Side-chain swaps in a minibinder against SdhE

The target is the FAD assembly factor SdhE from Legionellales.

Target sequence: MSESESFGLQQVRWMARRGMLELDLLFNRFVDAHFLSLSIEEQVCLVDLLQEQDTTLYDWFFSTQQPEREDFVSLVSKIKHVQSV

Starting minibinder: MSVEELYRRFLRLVEYLARYAEEHGDPALAKEAARFIRFLERFAADPDSDFRMKLFYLVVDVFIEYLEFPLEDGYPNDEVLERFLKKVKELRNQ

Here is the predicted structure of the unmutated complex.
């Protein structure tokens, strides 16, 4: 948690790269457009979220599964909402 | 159009693109076509939410941009790719 408090944009872009195309697109678009405008708490939460495996993230974004962490629930919802153009 | 029919039509088009990319000697394009095929397989397995459909169309739009943007170097004006793009765009707008 404490080590993630000062991540730069390039580091987060590298963390956001995914093997699944839909996750790769989702995270890279969000990071490029929004990471620097997030609160510090949200930035730390995003870095933690990006540590999860693709299959877990896939279930949270595209299936009925919910994260146990409430901050993850909020951030997943925000990412999905912002992507709705 | 049903999600299953949409999946089958896009799959057919992208499989043709993957074979074309191999014959044309473009491994980067073949790799991206393969990634799109795997996305289509996951999309078809769990089709029905508003967010998933929005994401599907965004992924399709990014893939179209990928095909249109790099045509300035190393590719002549390629009738096969132009026909493929036309078919994908027509299917995207149904």
């Amino acid at each position: 948690m404490s080590e993630s408090e000062s991540f730069g944009l390039q580091q987060v872009r590298w963390m956001a790269r995914r093997g699944m195309l839909e996750l790769d697109l989702l995270f890279n678009r969000f990071v490029d457009a929004h990471f620097l405008s997030l609160s510090i708490e949200e930035q730390v939460c995003l870095v933690d979220l990006l540590q999860e495996q693709d299959t877990t993230l896939y279930d949270w974004f595209f299936s009925t599964q919910q994260p146990e962490r409430e901050d993850f629930v909020s951030l997943v919802s925000k990412i999905k909402h912002v992507q709705s153009v | 159009m049903s999600v299953e029919e949409l999946y089958r039509r896009f799959l057919r088009l992208v499989e043709y693109l993957a074979r074309y990319a191999e014959e044309h000697g473009d491994p980067a394009l073949a790799k991206e076509a393969a990634r799109f095929i795997r996305f289509l397989e996951r999309f078809a397995a769990d089709p029905d939410s508003d967010f998933r459909m929005k994401l599907f169309y965004l992924v399709v739009d990014v893939f179209i941009e990928y095909l249109e943007f790099p045509l300035e170097d190393g590719y002549p004006n390629d009738e096969v790719l132009e026909r493929f793009l036309k078919k994908v765009k027509e299917l995207r707008n149904q």

All structures and outcomes described here were computed, not measured, with each predicted complex judged at its interface.

The first step made the swap L55M in the binder's third helix, and it was predicted to be advantageous. Leu55 had rested against the target's Glu22 and Phe62, whereas methionine lay against its Leu26 and Phe62. The longer, more flexible side chain probably fitted this hydrophobic patch better. The binder's Arg35 also gained a hydrogen bond to the backbone of target Gly19. This variant became the parent sequence, the design on which further swaps were made.

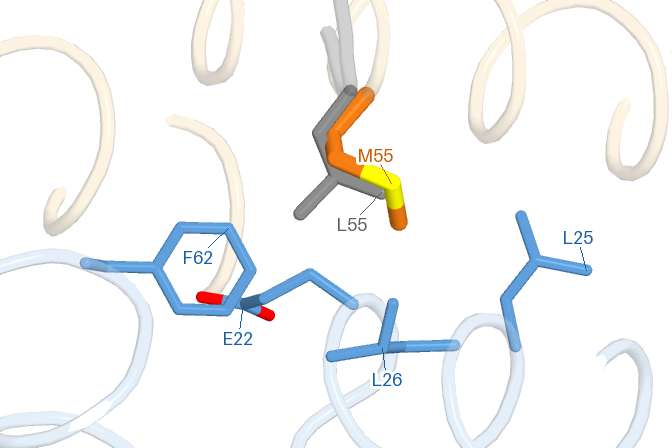
L55M beside target Glu22, Leu25, Leu26 and Phe62, with the old side chain in gray, the new one in orange and the target's residues in blue. Each close-up shows one of several predicted models, with close polar atoms joined by dashes; the text follows the consensus of the predictions, so the two can differ.

Next, R35I+R52Q+L58M came out far behind in the prediction. On the binder's second helix, Arg35 had hydrogen-bonded to the target backbone at Arg18 and Gly19. Isoleucine, which has no polar tip, kept only the contact with target Leu21. Gln52 lost the hydrogen bond from Arg52 to target Tyr58, while Met58 lay against target Arg29 as leucine had. The missing hydrogen bonds are a plausible cause, though the swaps could not be judged separately. The parent was kept.

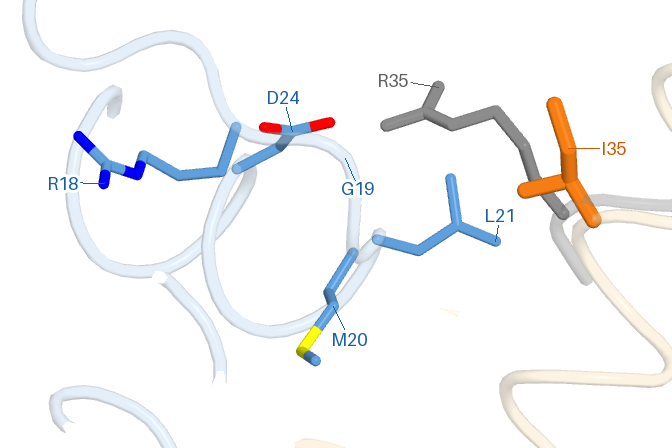
R35I with target Arg18, Gly19, Met20, Leu21 and Asp24.

F36L+R42F+K54F was predicted to be highly damaging and was dropped. The variant could not be placed reliably on the target, so only the old contacts offer clues. The binder's Phe36 had touched target Leu21, and its Lys54 had hydrogen-bonded to the backbone of target Ser84. Arg42 had lain along the target's Met20 and Tyr58 while forming a salt bridge with Glu22. Phenylalanine can supply neither of those polar interactions.

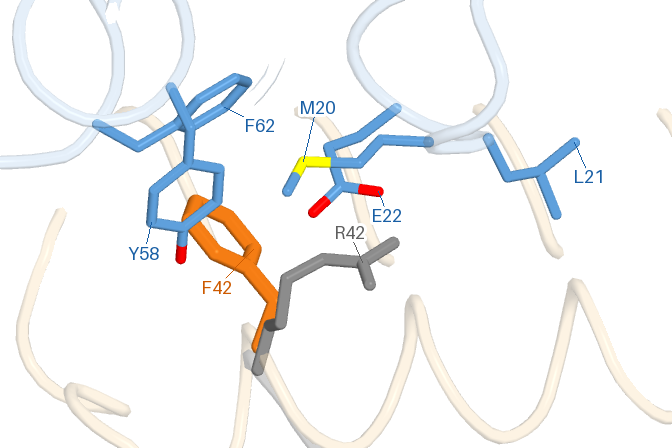
R42F laid onto the parent's pose, near target Met20, Leu21, Glu22, Tyr58 and Phe62.

With R42Q+K54A+L58R, the complex was predicted to be strongly destabilized, and no dependable arrangement emerged. Glutamine lacks the charge with which Arg42 had paired with target Glu22, and alanine lacks the hydrogen-bonding tip of Lys54. Arginine at binder position 58 would also put a positive charge beside target Arg29. Any of these could have contributed, and the parent stood.

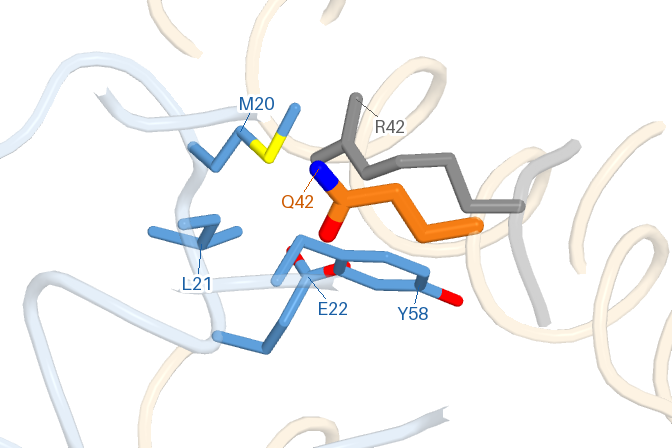
R42Q laid onto the parent's pose, near target Met20, Leu21, Glu22 and Tyr58.

The step F39Y+D46Y+L58A fell far behind in the prediction, leaving the binder's position uncertain. Its Phe39 had sat against the target's Leu21 and Glu22, where an added hydroxyl might be hard to accommodate. Asp46, in a binder loop, had only grazed target Phe62, and alanine would remove most of the surface that Leu58 offered to target Arg29. None of these swaps was retained.

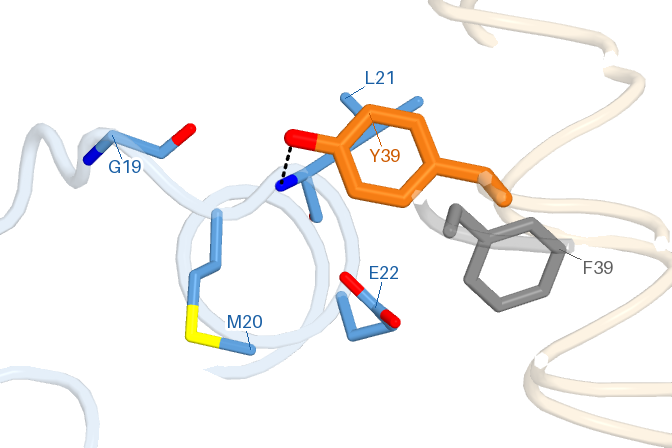
F39Y with target Gly19, Met20, Leu21 and Glu22.

F36I+D50E came out ahead in the prediction and became the parent sequence. Isoleucine touched target Leu21 just as Phe36 had, so an aromatic ring was not needed for that contact. Neither aspartate nor glutamate at binder position 50 made lasting contact with the target, and the binder's Val59 lost its contact with target Glu22. The contacts do not explain the gain, and neither swap can claim it alone.

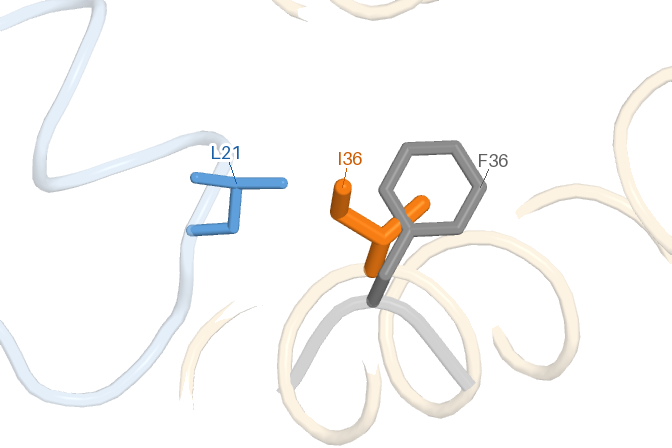
F36I beside target Leu21.

The single swap L58K was predicted to be severely damaging. The binder's Leu58 had leaned on target Arg29. Lysine reached the target's Leu25 and hydrogen-bonded to its Gln83, but it also brought a positive charge close to Arg29. Elsewhere, the binder's Arg52 gained a contact with target Phe62, while Asp46, Phe51 and Met55 lost theirs with target Tyr58, Leu26 and Gln83, respectively. Charge repulsion and disturbed packing probably outweighed the new hydrogen bond. Leucine stayed.

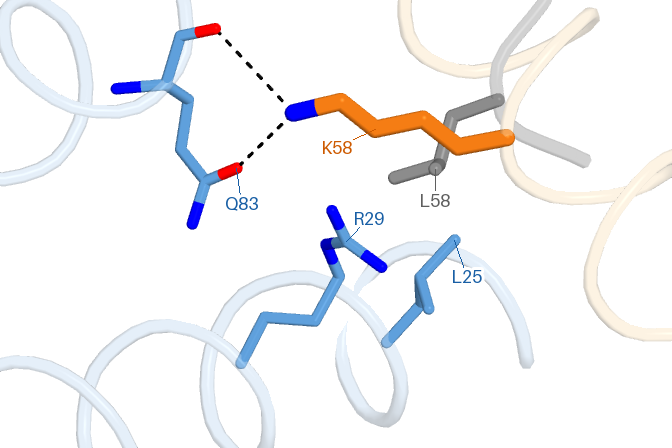
L58K with target Leu25, Arg29 and Gln83.

R35H+R42N was predicted to destabilize the complex greatly, and the variant found no convincing placement. In the parent, Arg35 formed a salt bridge with target Asp24 in addition to its backbone hydrogen bonds, and Arg42 paired with target Glu22. Histidine and asparagine are polar, but they are shorter and largely or wholly uncharged. They probably could not replace the pairing with this acidic stretch, and both arginines were kept.

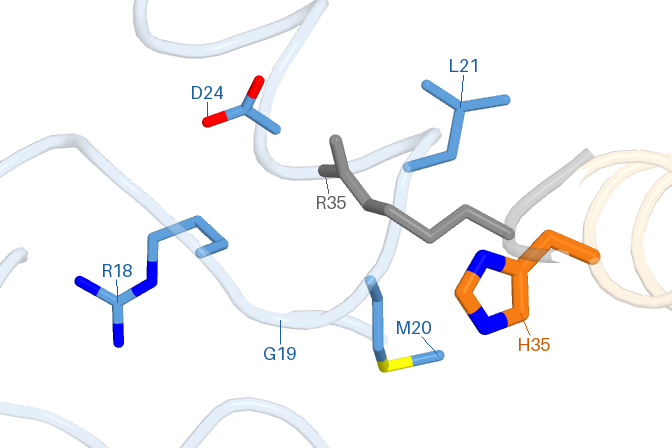
R35H with target Arg18, Gly19, Met20, Leu21 and Asp24.

For M55S+L58V, the prediction put the variant well behind the parent and gave no trustworthy pose. The binder's Met55 had by now nestled among the target's Glu22, Leu26, Phe62 and Gln83, a space that small, polar serine would leave mostly empty. Valine has less reach toward target Arg29 than leucine and is less favorable in a helix. Lost packing is a reasonable inference, and the pair was discarded.

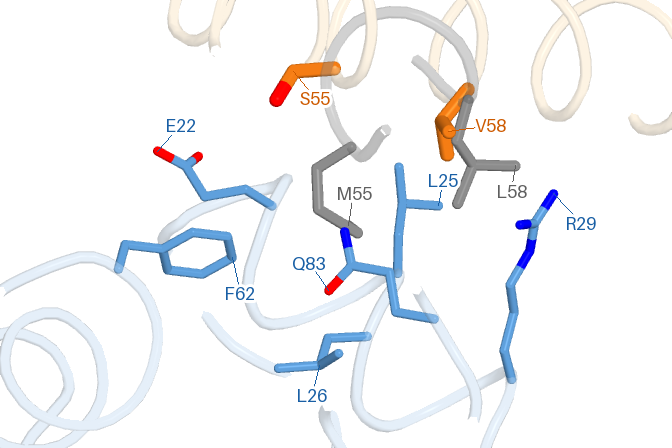
M55S and L58V with target Glu22, Leu25, Leu26, Arg29, Phe62 and Gln83.

D46N+M55Y+L58Q was predicted to be very damaging. Asn46 preserved the hydrogen bond from Asp46 to target Tyr58. Tyr55 touched the target's Glu22, Leu25, Leu26 and Phe62 and hydrogen-bonded to the backbone of Glu22 and Leu26, though it lost methionine's contact with Gln83. Gln58 replaced leucine's packing with hydrogen bonds to target Arg29 and the Gln83 backbone. These contacts do not readily explain the loss, although burying polar groups costs them their bonds to water. The parent remained.

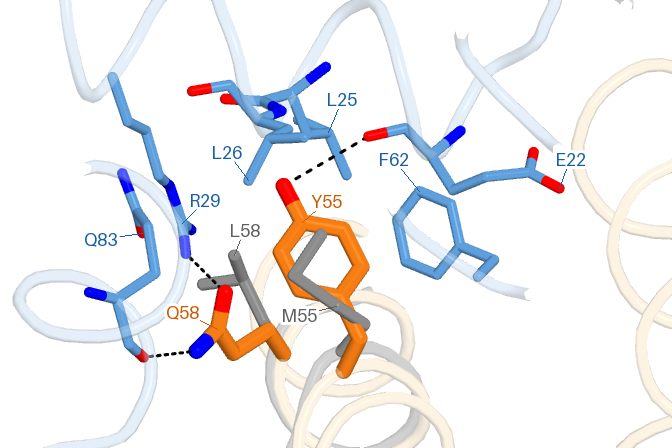
M55Y and L58Q with target Glu22, Leu25, Leu26, Arg29, Phe62 and Gln83.

K54Q was predicted to be tolerated, leaving the design about level with the parent. Like lysine, glutamine lay against target Ser84 and hydrogen-bonded to it, although the bond had previously gone to that residue's backbone. The binder's Asp46 lost its hydrogen bond to target Tyr58. A positive charge therefore seemed dispensable at position 54 when a long polar side chain took its place. With no clear gain, Lys54 was retained.

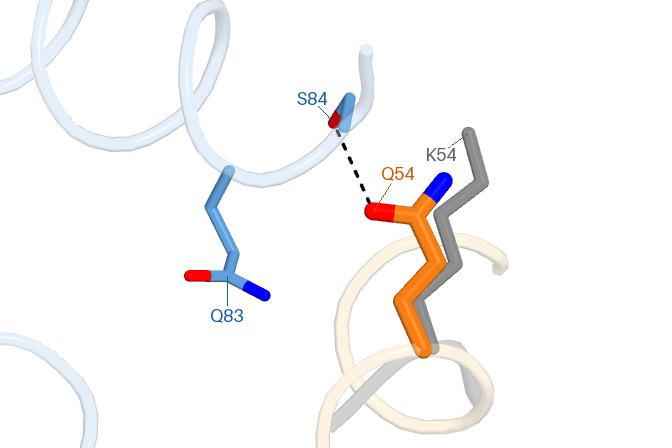
K54Q beside target Gln83 and Ser84.

The combination R35E+R42L+D46Y came out a long way behind in the prediction, with no reliable docking. Glu35 would present a negative charge to target Asp24, the former partner of Arg35. Leu42 could offer hydrophobic surface to the target's Met20 and Tyr58 but no salt bridge to Glu22. Tyr46 replaced the aspartate that had hydrogen-bonded to target Tyr58. Poor charge matching was a likely contributor, and the parent was unchanged.

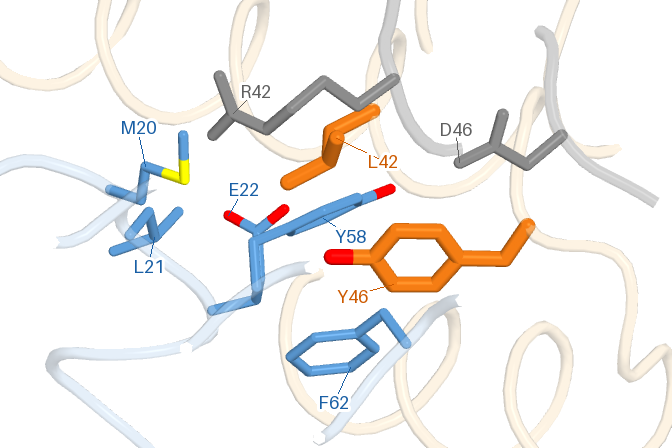
R42L and D46Y laid onto the parent's pose, near target Met20, Leu21, Glu22, Tyr58 and Phe62.

R52S+M55Q was predicted to destabilize the complex sharply, and its geometry was left unresolved. The binder's Arg52 had only brushed the target's Tyr58 and Phe62 in this parent, whereas Met55 was closely surrounded. Glutamine is about as long as methionine, but its amide would be a poor match for the target's Leu26 and Phe62. That makes position 55 the likelier source of the loss, though the serine cannot be excluded. Both swaps were dropped.

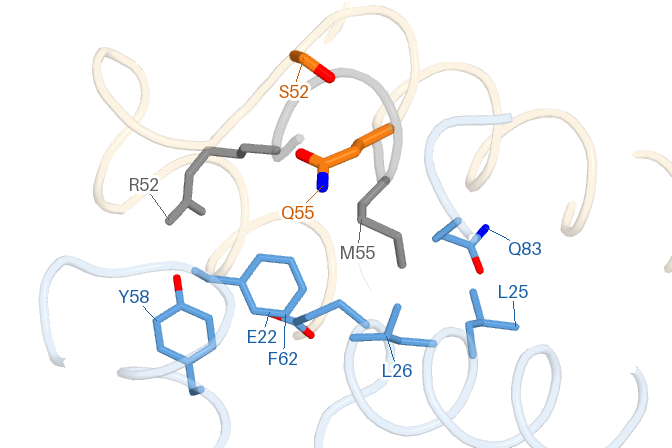
M55Q and R52S laid onto the parent's pose, near target Glu22, Leu25, Leu26, Tyr58, Phe62 and Gln83.

Y7R+V62F was predicted to be advantageous and supplied the next parent sequence. Position 7, in the binder's first helix, had no steady contact with the target before or after. On the third helix, Val62 had touched only target Leu25, while the larger phenylalanine spanned Leu21 and Leu25. The binder's Lys54 gained a hydrogen bond to the target's Val85 backbone, and Val59 regained target Glu22, while Phe39 and Asp46 lost their contacts with target Leu21 and Tyr58. Broader coverage of the leucines may explain the gain, but V62F was not tried alone.

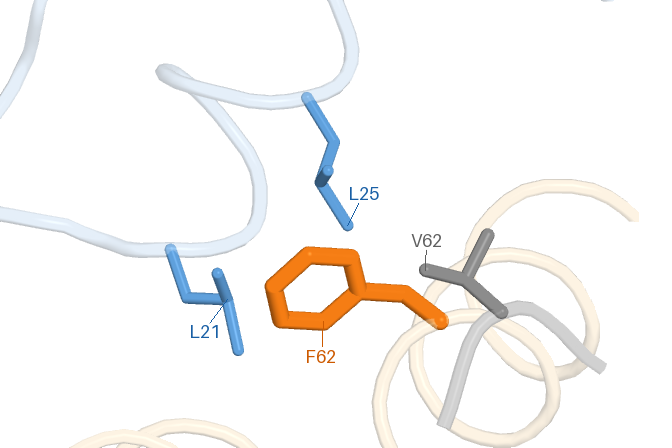
V62F against target Leu21 and Leu25.

E50D+F62Y was predicted to be neutral, so the parent was kept. The binder's Tyr62 covered the target's Leu21 and Leu25 as phenylalanine had, suggesting that the ring mattered more than the hydroxyl. Glu50 had come to rest against target Ser84, which the shorter aspartate hardly reached. Together these changes made little apparent difference.

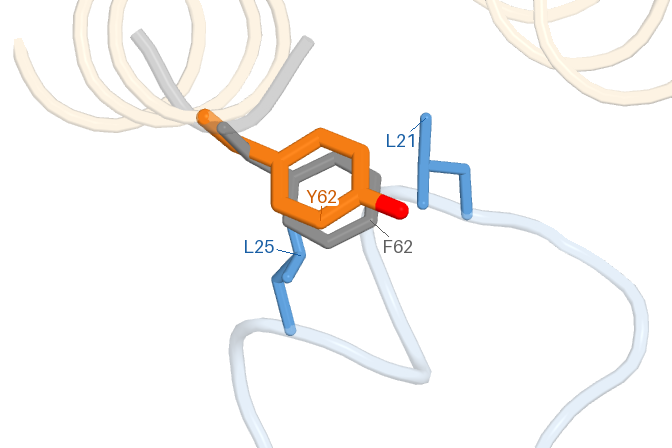
F62Y against target Leu21 and Leu25.

With F51Y+K54E+F62I, the design fell far behind in the prediction and had no credible pose. The binder's Phe51 had been enclosed by the target's Leu26, Phe61, Phe62, Lys80 and Gln83, which may leave little room for a hydroxyl. Glutamate could not donate the hydrogen bonds that Lys54 had made to the target backbone at Ser84 and Val85. Isoleucine removed the ring spanning the target's Leu21 and Leu25. The loss could not be assigned to one swap, and none was kept.

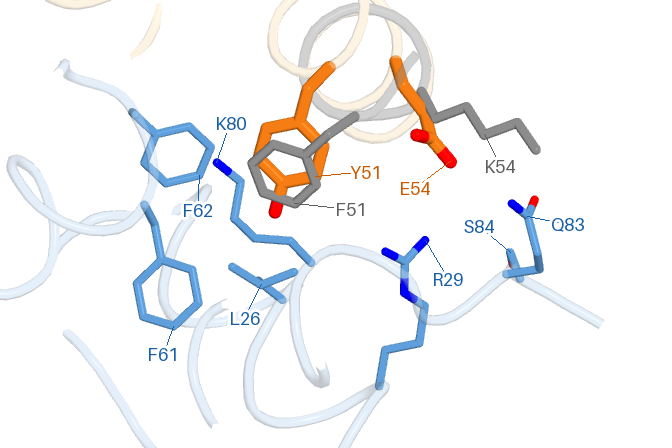
F51Y and K54E with target Leu26, Arg29, Phe61, Phe62, Lys80, Gln83 and Ser84.

K54Y+M55K was predicted to be heavily damaging and was set aside. Tyr54 gave up lysine's hold on the target's Ser84 and Val85 and lay against target Phe62. Lys55 still touched that phenylalanine and hydrogen-bonded to target Tyr58, but it left methionine's place beside Glu22, Leu26 and Gln83. The binder's Arg42 no longer lay along target Met20 and Tyr58, Phe51 lost target Leu26, and Lys31 came near the like-charged target Arg17. The interface appeared to shift, perhaps because a charged side chain suited the hydrophobic patch poorly.

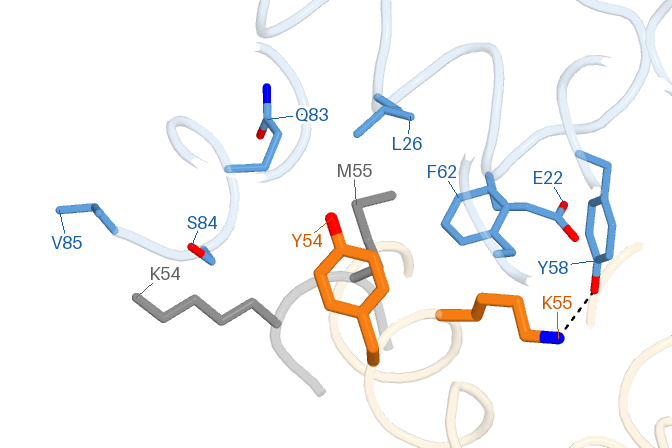
M55K and K54Y with target Glu22, Leu26, Tyr58, Phe62, Gln83, Ser84 and Val85.

S49D+V60L+E72K came out ahead in the prediction and was carried forward. Binder position 49 lies in a loop, and positions 60 and 72 lie in the third helix. None made steady contact with the target before or after, so the contacts do not account for the gain. An indirect effect is possible, since leucine generally favors helices more than valine does.

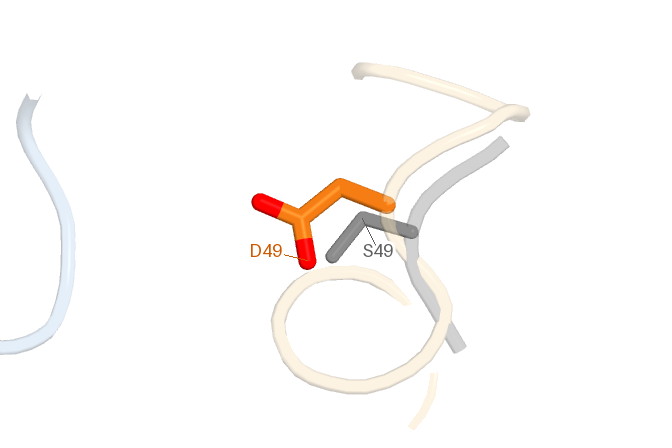
S49D, with no target residue near enough to be drawn.

That variant was the best design overall and came out far ahead of the start, with a confidently predicted interface. It carried Y7R+F36I+S49D+D50E+L55M+V60L+V62F+E72K.

Final minibinder: MSVEELRRRFLRLVEYLARYAEEHGDPALAKEAARIIRFLERFAADPDDEFRMKMFYLVLDFFIEYLEFPLKDGYPNDEVLERFLKKVKELRNQ

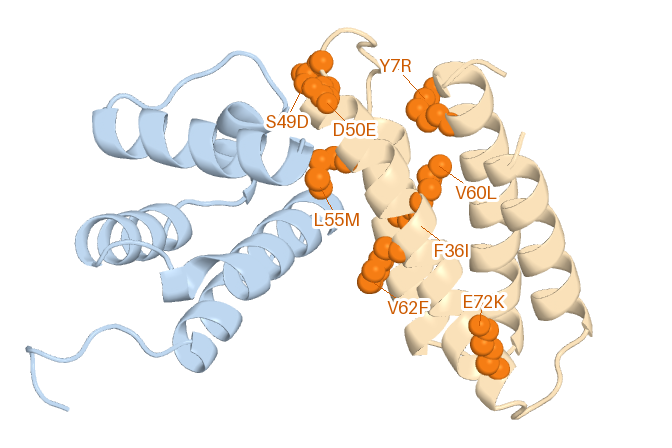
The whole final complex, with the target in pale blue, the binder in pale orange and the side chains that differ from the start as orange spheres.

Against this target, the predictions favor a hydrophobic face on the binder's third helix. Phe51 and Met55 sit against the patch around the target's Leu26 and Phe62, with methionine preferred over leucine at 55. Binder position 62 appears to suit an aromatic ring, either phenylalanine or tyrosine, across the target's Leu21 and Leu25. The binder's Ile36, Phe39 and Val59 complete the packing around target Leu21 and Glu22, and its Leu58 rests against target Arg29.

The predictions also favor long, positively charged side chains on the second helix. Arg35 pairs with target Asp24 and the backbone of Arg18 and Gly19, while Arg42 pairs with target Glu22 and lies along Met20 and Tyr58. Every variant that replaced either arginine did much worse, although each carried other swaps too. Near the target's Ser84, binder position 54 accepts a long hydrogen-bond donor such as lysine or glutamine.

The clearest thing to avoid is a positive charge at binder position 58, next to target Arg29. Variants with small, polar or charged residues at 55 also fared poorly, always in combination with other swaps. Added hydrogen bonds did not rescue the designs that gave up hydrophobic packing at these positions, so the predictions favor preserving that packing and both salt bridges.